The target is endo-1,4-beta-xylanase from an unclassified Streptomyces.

Target sequence: MGEEYIDEAFRAAHRADPKARLFLNEYGVEEEGERWDALYDLVKRLKERGVPIDGVGLQNHEYAPGDRTDPETFRSHVRDLAELGVQARVSEMDVPIGEDEEDGRQTQADEMAGKLRVCLEEPNCTSFSTWGFTDRYGSTADTKIYPPRTADSLPWDAALRPKLAYERLLEAFDEA

Starting minibinder sequence: SLLEAIRAFLREVAGVPIRRMVFDREDGKMLLRLIAEPREGNTATLIYDLKTGESRVERRPAPR

Folding the sequences together gives this model.
Amino acid sequence: MGEEYIDEAFRAAHRADPKARLFLNEYGVEEEGERWDALYDLVKRLKERGVPIDGVGLQNHEYAPGDRTDPETFRSHVRDLAELGVQARVSEMDVPIGEDEEDGRQTQADEMAGKLRVCLEEPNCTSFSTWGFTDRYGSTADTKIYPPRTADSLPWDAALRPKLAYERLLEAFDEA
Amino acid sequence: SLLEAIRAFLREVAGVPIRRMVFDREDGKMLLRLIAEPREGNTATLIYDLKTGESRVERRPAPR
């Protein structure tokens, strides 16, 4: 039963729409560790069996305010996926600031723009999506996961004004 | 500019939640999309070409 279910799901989806790009979406794989290793090995085995997997969606959704992950680790994971012949994408990006986090707007901007730069620079990173756009309507403002007071996670604020993260995203786009 | 396009879009869809910003590579184009999903009515998407600066808004009927 193990991963044979995954094989059949991908093969059935491919039969239903042969032109669709098929992605495996996963959370908690933005750092080195067991979760990443397991995902990498799974994708490698799927490719070795000829399963029609086209890519991996790396969520980049931060569940705990103040947690940060390194864009260069993300880059190495994107490159590892390229080595396996699959695409990467960021599927649910946000970066919530901790209530007492000094420099939180700066670190939010650095992580978000840093990961966008990885995606712009690595050829197999084909999509970058945020989970919301403004703090007024973002997942952290509407989610059962975060308290309302931690809804400072997106490139525009609740008053619909651009934040430092937006400015850094714009710079990354202009450089590309 | 992208900022001008976003501000115009936000005025056009006034009060509608923006649920996602999406950057895609598509057939040699670099596209940015903002997706506004109202409680009632059509979904509106700003599509901005990062290379040319051209933009448009597409609307899709909401399932009801």
């Amino acid at each position: 039963m193990g991963e044979e279910y995954i094989d059949e799901a991908f093969r059935a989806a491919h039969r239903a729409d042969p032109k669709a790009r098929l992605f495996l979406n996963e959370y908690g794989v933005e750092e080195e560790g067991e979760r990443w290793d397991a995902l990498y090995d799974l994708v490698k085995r799927l490719k070795e069996r000829g399963v029609p997997i086209d890519g991996v969606g790396l969520q980049n959704h931060e569940y705990a305010p103040g947690d940060r992950t390194d864009p260069e680790t993300f880059r190495s994971h994107v490159r590892d996926l390229a080595e396996l012949g699959v695409q990467a994408r960021v599927s649910e990006m946000d970066v919530p600031i901790g209530e007492d986090e000094e420099d939180g707007r700066q670190t939010q901007a650095d992580e978000m723009a840093g990961k966008l730069r990885v995606c712009l620079e690595e050829p197999n990173c084909t999509s970058f999506s945020t989970w919301g756009f403004t703090d007024r309507y973002g997942s952290t403002a509407d989610t059962k996961i975060y308290p309302p007071r931690t809804a400072d996670s997106l490139p525009w604020d609740a008053a619909l004004r651009p934040k430092l993260a937006y400015e850094r995203l714009l710079e990354a786009f202009d450089e590309a | 500019s992208l900022l001008e396009a976003i501000r115009a879009f936000l005025r056009e869809v006034a009060g509608v939640p923006i649920r996602r910003m999406v950057f895609d590579r598509e057939d040699g184009k670099m596209l940015l999309r903002l997706i506004a999903e109202p409680r009632e009515g059509n979904t509106a998407t700003l599509i901005y070409d990062l290379k040319t600066g051209e933009s448009r808004v597409e609307r899709r009927p909401a399932p009801r």

Our structures are computed rather than measured, so every effect on binding is a prediction.

## Mutant 1: I18F+F23Y

We begin with binder I18, a loop residue resting on target F133, and binder F23, in the first strand. F23 lies against target L120, F128 and F173 and pairs its backbone with F128.

Carrying I18F+F23Y, the binder is predicted to hold the target about as well as the starting design, which remains our baseline. F18 moves to target T134 and Y137. Y23 keeps all three partners and adds a backbone hydrogen bond to target S127, so the site seems to tolerate a hydroxyl on the ring.

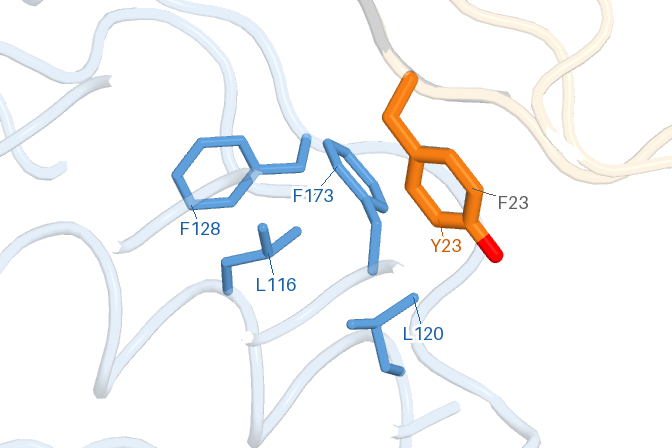
F23Y, with the old side chain in gray, the new in orange, and target L116, L120, F128 and F173 in blue. Here and below, any dashes link polar atoms that lie close in one sampled model; a bond that most other predictions lack is treated as absent in the text.

## Mutant 2: L2Q+L34F

L2, in the binder's helix, touches target L170, while L34, in its second strand, touches target F133.

There is reason to expect that L2Q+L34F makes binding neither stronger nor weaker, and the baseline stands. Both positions keep their partners, and Q2 hydrogen-bonds to target Y166. Nearby contacts come and go, perhaps cancelling out.

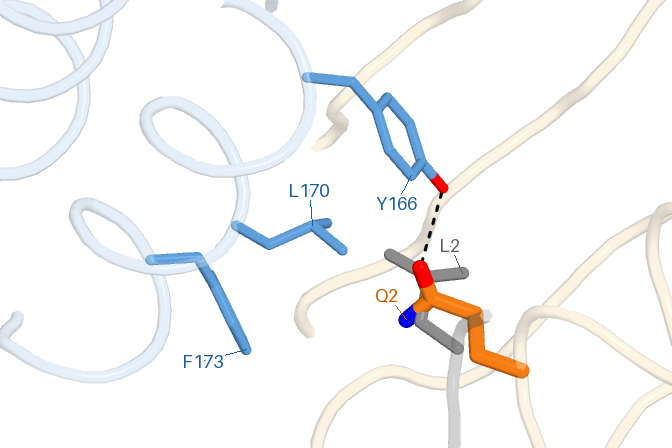
L2Q beside target Y166, L170 and F173.

## Mutant 3: R19D+F23L

Both changes fall in the binder's first strand. R19 pairs its backbone with target G132, and F23 occupies the hydrophobic patch around target F128.

What R19D+F23L produces is weaker predicted binding. Both backbone pairings survive, and L23 trades target L120 for L116. Leucine may fill the patch less well than a flat ring, although the charge reversal at binder position 19 could also contribute.

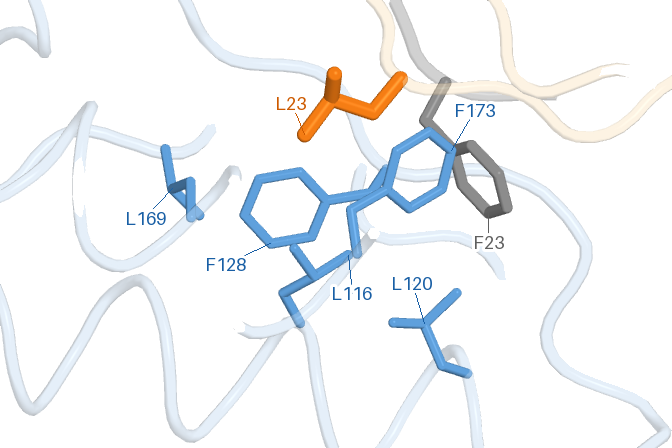
F23L among target L116, L120, F128, L169 and F173.

## Mutant 4: R20E+F23M

Here the ring on target F128 is replaced along with binder R20, a strand residue that hydrogen-bonds to target S129 and the backbone of S91.

When introduced into this binder, R20E+F23M impairs modelled binding. E20 keeps the bond to S129 but loses S91, while M23 touches the same residues as before. The lost bond, the reversed charge or methionine's flexibility could each be responsible.

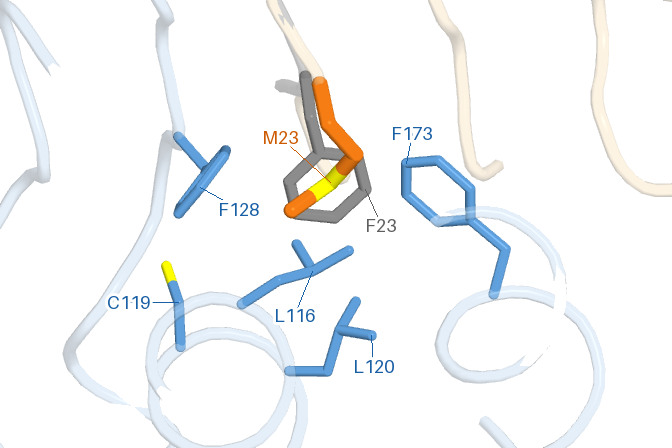
F23M with target L116, C119, L120, F128 and F173.

## Mutant 5: R20V+L32M

Binder R20, with its bonds to target S91 and S129, now changes together with L32, which meets target F173 from the second strand.

Carrying R20V+L32M, the binder forms a weaker predicted interaction than the baseline. V20 only grazes target T130 and G132, and M32 finds no lasting partner. Binder D24 also loses its hydrogen bond to target S127. Both changed positions give something up, so we cannot blame just one.

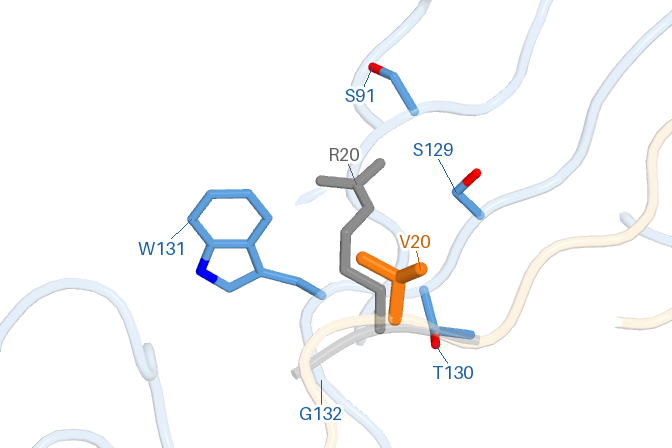
R20V near target S91 and S129 through G132.

## Mutant 6: V22T+L50R

V22, in the binder's first strand, skims target S127, F128 and S129. L50, in a binder loop, leans on target F173.

There is reason to expect that V22T+L50R makes binding stronger, and this mutant becomes the baseline. T22 settles against target S129. R50 keeps the contact with F173 and forms a salt bridge with target D174. Arginine plausibly suits this spot because its hydrocarbon stem can lie on the ring while its charged tip reaches the acid. Threonine, meanwhile, offers serine a polar neighbour, and either change may supply the gain.

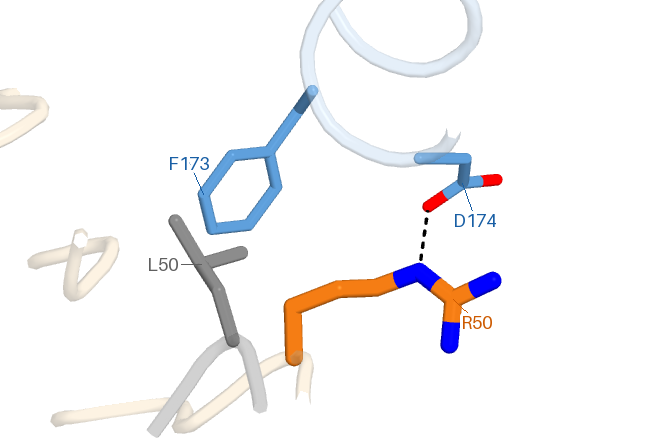
L50R beside target F173 and D174.

## Mutant 7: I18M+F23M

With T22 and R50 in place, binder I18 still rests on target F133, and binder F23 now sits against target L116, F128 and F173.

What I18M+F23M produces in the model is weaker binding. M18 stays on F133, but M23 no longer packs against F128, keeping just the backbone bond there. The missing ring is the likelier cause.

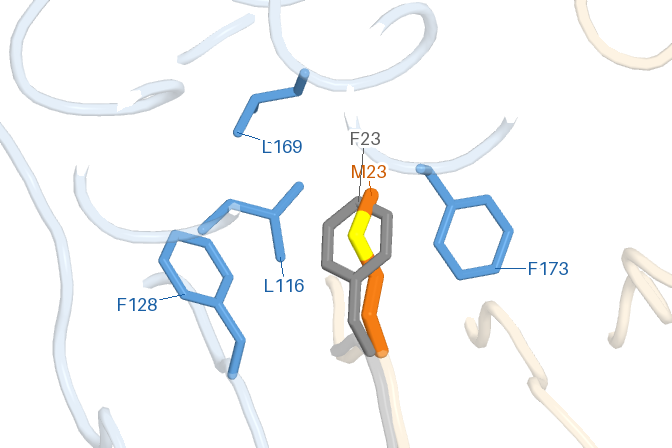
F23M among target L116, F128, L169 and F173.

## Mutant 8: R19K+L31V

Binder R19 holds target G132 through its backbone, and L31, in the binder's second strand, only brushes target F173.

When introduced into the baseline, R19K+L31V has essentially no effect on predicted binding, so we carry neither forward. K19 keeps the backbone bond, and V31 makes no regular contact. That fits two positions where the original side chains were doing little at the interface.

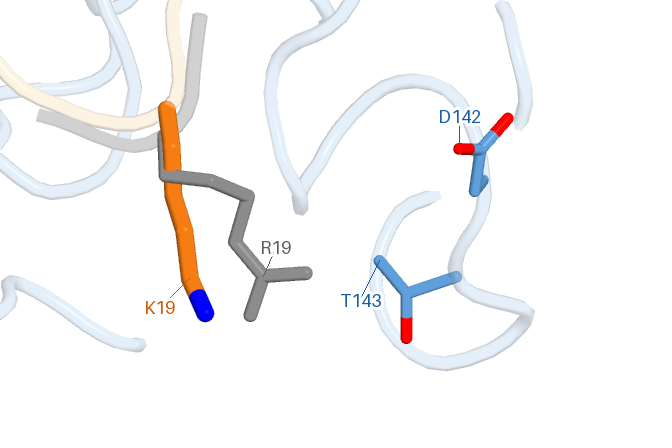
R19K with target D142 and T143.

## Mutant 9: R7K+L10P

In the binder's helix, R7 and L10 both lie against target W156, and R7 also hydrogen-bonds to the backbone of target L160.

Carrying R7K+L10P, the binder is expected to bind more weakly than the baseline. Neither new residue keeps a steady contact, and the binder shifts on the target. Binder L3 leaves W156, and binder I6 leaves target F133. Proline lacks the amide hydrogen a helix needs, so distortion is plausible, though losing the arginine may matter too.

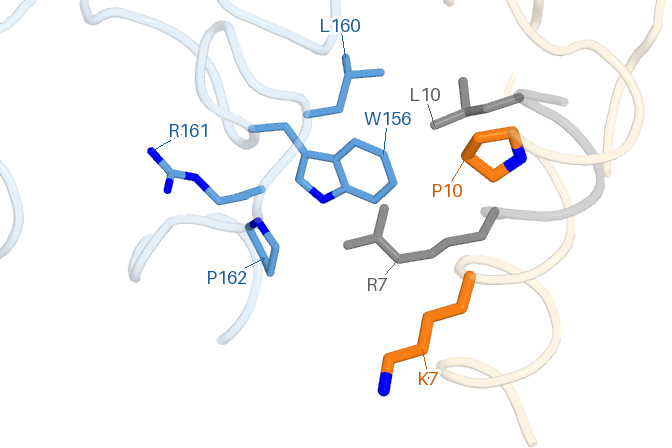
R7K+L10P near target W156, L160, R161 and P162.

## Mutant 10: R7M+F23W

This pair replaces binder R7, the partner of target W156 and L160, and binder F23, which touches target L116, F128 and F173.

There is reason to expect that R7M+F23W weakens binding. M7 loses its hold on the target. W23 keeps its partners and reaches target L169 as well, but binder I6 comes off target F133. The larger ring may disturb the surrounding fit, or its extra contact may simply fail to make up for the arginine.

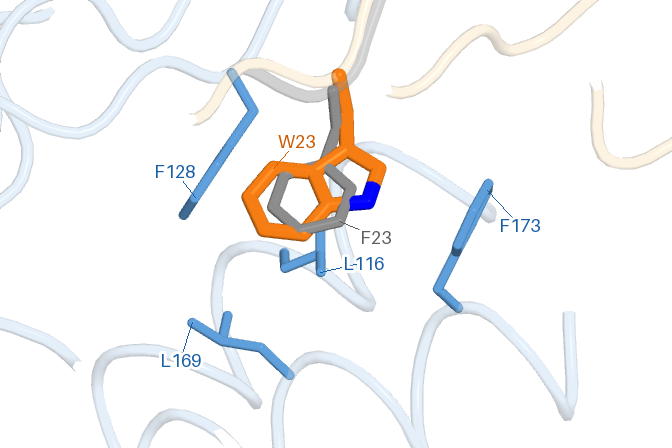
F23W amid target L116, F128, L169 and F173.

## Mutant 11: I18V+R20Q

Binder I18 covers target F133, and in this baseline binder R20 hydrogen-bonds to the backbone of target S91.

What I18V+R20Q produces is practically unaltered predicted binding, and the baseline stays. V18 still reaches F133, while Q20 makes only glancing contacts. The bond to S91 therefore looks dispensable here, which cautions us against blaming its loss alone for the earlier results at binder position 20.

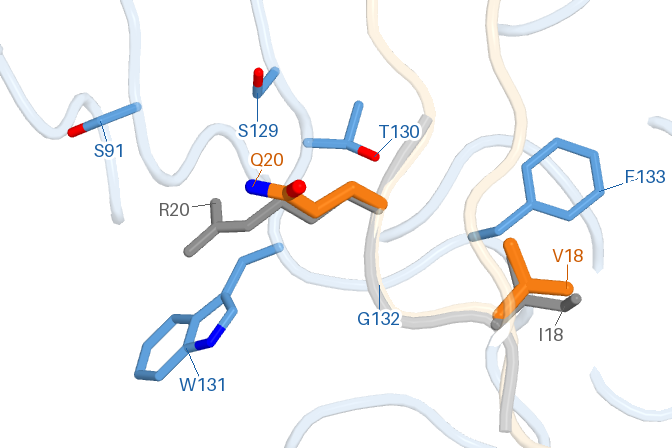
I18V+R20Q alongside target S91 and S129 through F133.

## Mutant 12: L10E+R19K

Binder L10 sits against target W156, and binder R19 pairs with the backbone of target G132.

When introduced into this binder, L10E+R19K impairs computed binding. E10 scarcely reaches W156, the binder shifts, and its L3 and I6 lose that tryptophan too. K19 now pairs with target F133 and touches target Y137. Since R19K was tolerated in mutant 8, suspicion falls on glutamate, whose charge is a poor substitute for leucine in a hydrophobic cluster.

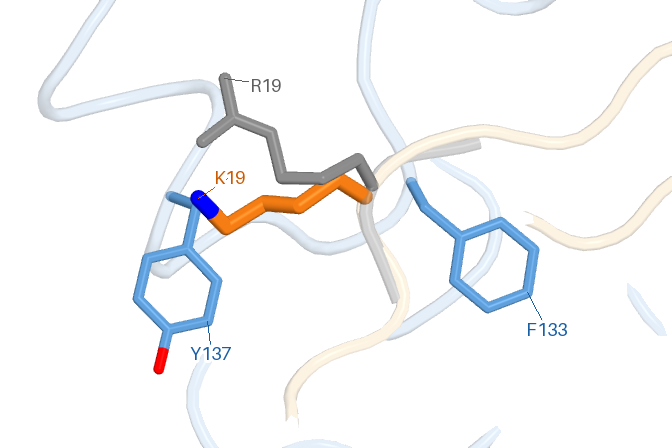
R19K near target F133 and Y137, with the old binder laid onto the new pose.

## Mutant 13: I18R+L34F

Binder I18 and L34 both touch target F133, one from a loop and one from the second strand.

Carrying I18R+L34F, the binder forms a modelled interaction weaker than the baseline's. F34 stays on F133, but R18 has no stable partner. L34F was tolerated in mutant 2, albeit on the earlier baseline, so the likelier problem is a charged side chain replacing a hydrophobic contact at position 18.

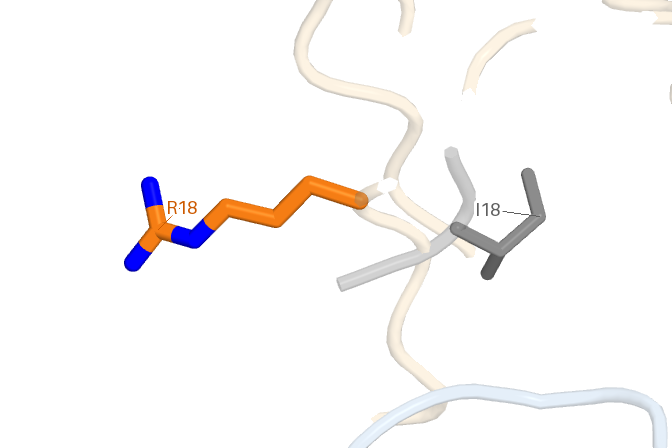
I18R, with the old binder laid onto the new pose and no target residue close enough to draw.

## Mutant 14: M21L+L34I

M21, in the binder's first strand, hydrogen-bonds through its backbone to target T130 and touches target F133 and P155. Binder L34 also meets F133.

We can expect M21L+L34I to make binding neither stronger nor weaker, so we keep the baseline. L21 preserves the hydrogen bonds and lies against T130 and F133, and I34 remains on F133. Similar hydrophobic side chains apparently do the same job here.

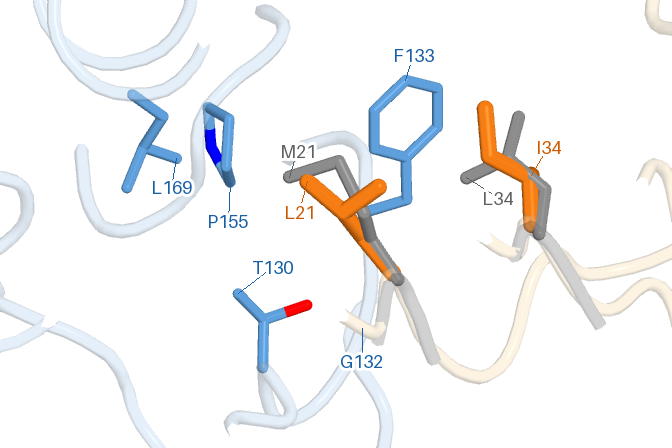
M21L+L34I with target T130, G132, F133, P155 and L169.

## Mutant 15: L10I+F23L

We return to binder L10, on target W156, and binder F23, on target L116, F128 and F173.

What L10I+F23L produces, by prediction, is weaker binding. I10 still touches W156, whereas the side chain of L23 loses F128. This again suggests that the ring matters, although isoleucine, branched close to the backbone, may also sit less comfortably in the helix.

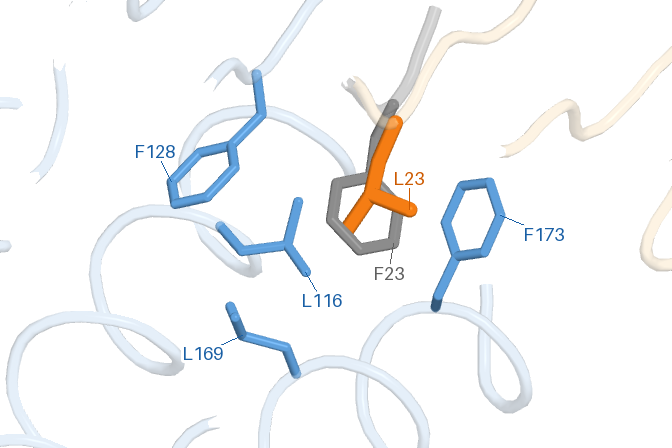
F23L beside target L116, F128, L169 and F173.

## Mutant 16: V16Y+R25F

Both positions are in binder loops. V16 has no regular contact with the target. R25 hydrogen-bonds to the backbones of target C119, L120 and C125, and it both touches and pairs backbones with target T126.

When introduced into this binder, V16Y+R25F improves predicted binding, giving us a new baseline. F25 keeps the backbone pairing and nestles against target L116, L120, T126, S127 and F173. Binder E26 adds a backbone bond to T126, and binder T22 hydrogen-bonds to target S129.

Y16 still makes no steady contact, so F25 is the more visible explanation, although it is not tested alone. Covering hydrophobic surface may be worth more than arginine's hydrogen bonds, which must compete with water.

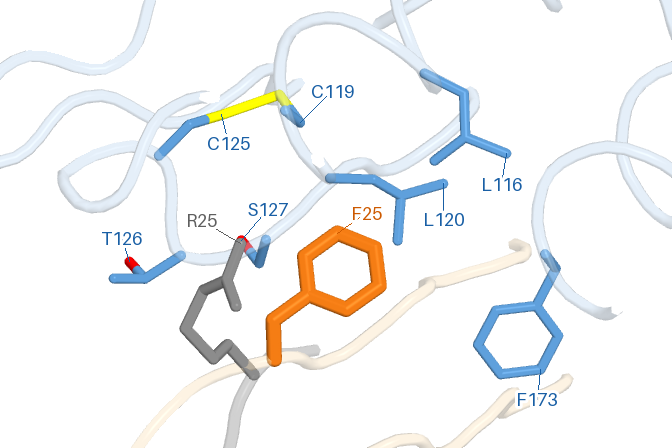
R25F among target L116, C119, L120, C125, T126, S127 and F173.

## Mutant 17: I18T+F23E

On the baseline that now includes Y16 and F25, binder I18 touches target F133, and binder F23 touches target L116, F128 and F173.

Carrying I18T+F23E, the binder forms a far weaker predicted interaction. T18 barely reaches the target. E23 keeps its backbone bond, but its side chain meets only F173. Placing a carboxylate among hydrophobic residues probably carries a heavy cost in lost hydration, compounded by the loosened contact at position 18.

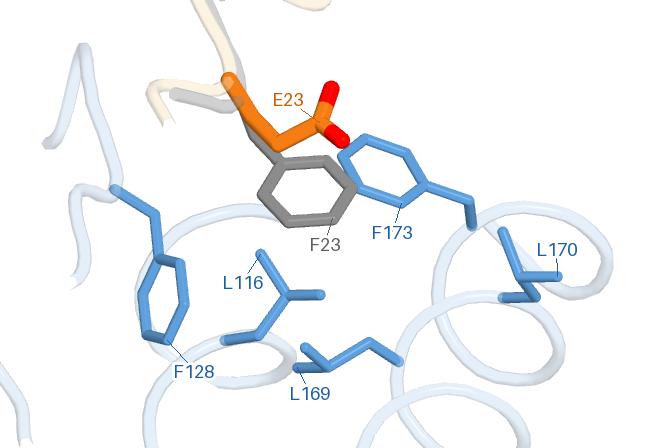
F23E with target L116, F128, L169, L170 and F173.

## Mutant 18: M30K+I35T

Binder M30 rests on target F173 from a loop, while I35, in the binder's second strand, has no consistent target contact.

There is reason to expect that M30K+I35T leaves binding about where it was, and the baseline holds. K30 touches target F173 and D174 and hydrogen-bonds to their backbones and that of A176, while T35 stays uninvolved. Binder R50 loses its bond to the D174 backbone and binder Y48 leaves F173, so the new contacts may merely replace old ones.

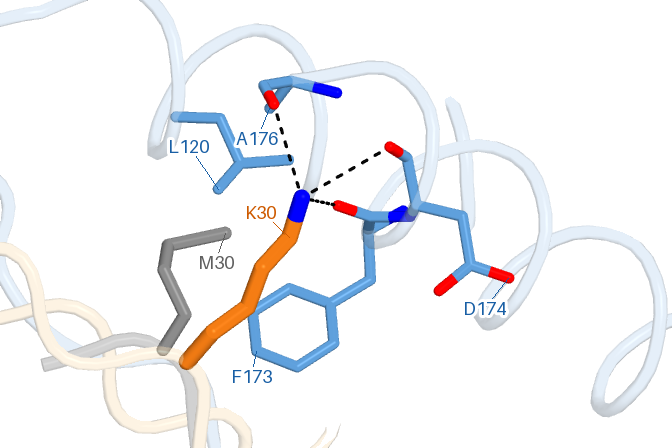
M30K near target L120, F173, D174 and A176.

## Mutant 19: I6F+L31Q

I6, in the binder's helix, fits among target F133, W156 and Y166. Binder L31 just grazes target F173.

What I6F+L31Q produces is weaker computed binding. F6 keeps the same three partners, and Q31 remains peripheral, so the contacts do not explain the result. The ring may be too bulky for this spot.

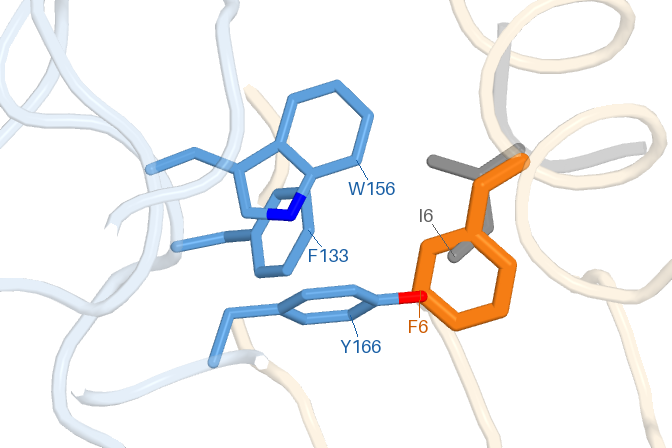
I6F among target F133, W156 and Y166.

## The resulting design

The best design overall is mutant 16, carrying V16Y+V22T+R25F+L50R relative to the start. Its predicted binding is far better than the starting design's, and its interface is modelled with confidence.

Final sequence: SLLEAIRAFLREVAGYPIRRMTFDFEDGKMLLRLIAEPREGNTATLIYDRKTGESRVERRPAPR

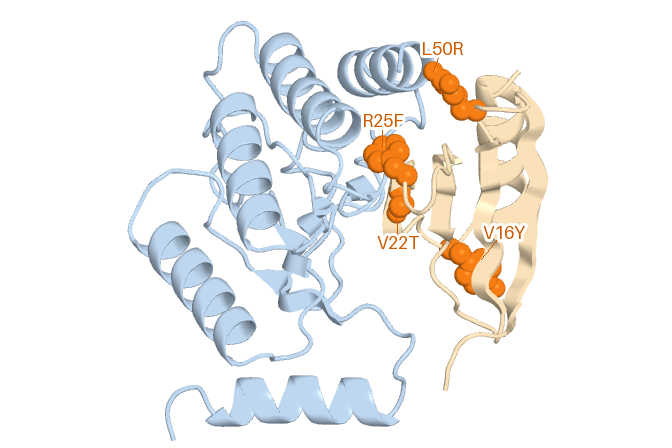
The whole final complex, with the target in pale blue, the binder in pale orange and the side chains that differ from the start as orange spheres.

So what does this target want? The predictions favor a binder strand and adjoining loop whose backbone, at positions 19, 21, 23 and 25, pairs with target G132, T130, F128 and T126. Along it they favor phenylalanine at 23 and 25, covering the target's hydrophobic patch of L116, L120, F128 and F173. Tyrosine is tolerated at 23. Every mutant with leucine, methionine or tryptophan there fares worse, and the one with glutamate far worse, though each carries a second change.

Around target F133, W156 and Y166, the predictions favor an intact binder helix presenting L3, I6, R7 and L10, supported by hydrophobic residues at binder positions 18, 21 and 34, where there is some freedom of shape. For the polar contacts, they favor binder T22 beside target S129 together with binder R50 beside target F173 and D174.

The same predictions argue against proline or glutamate at binder position 10, arginine at 18 and, more tentatively, a bulky ring at 6. Most of all, they favor keeping a six-membered aromatic ring at position 23 and keeping negative charge out of that hydrophobic patch.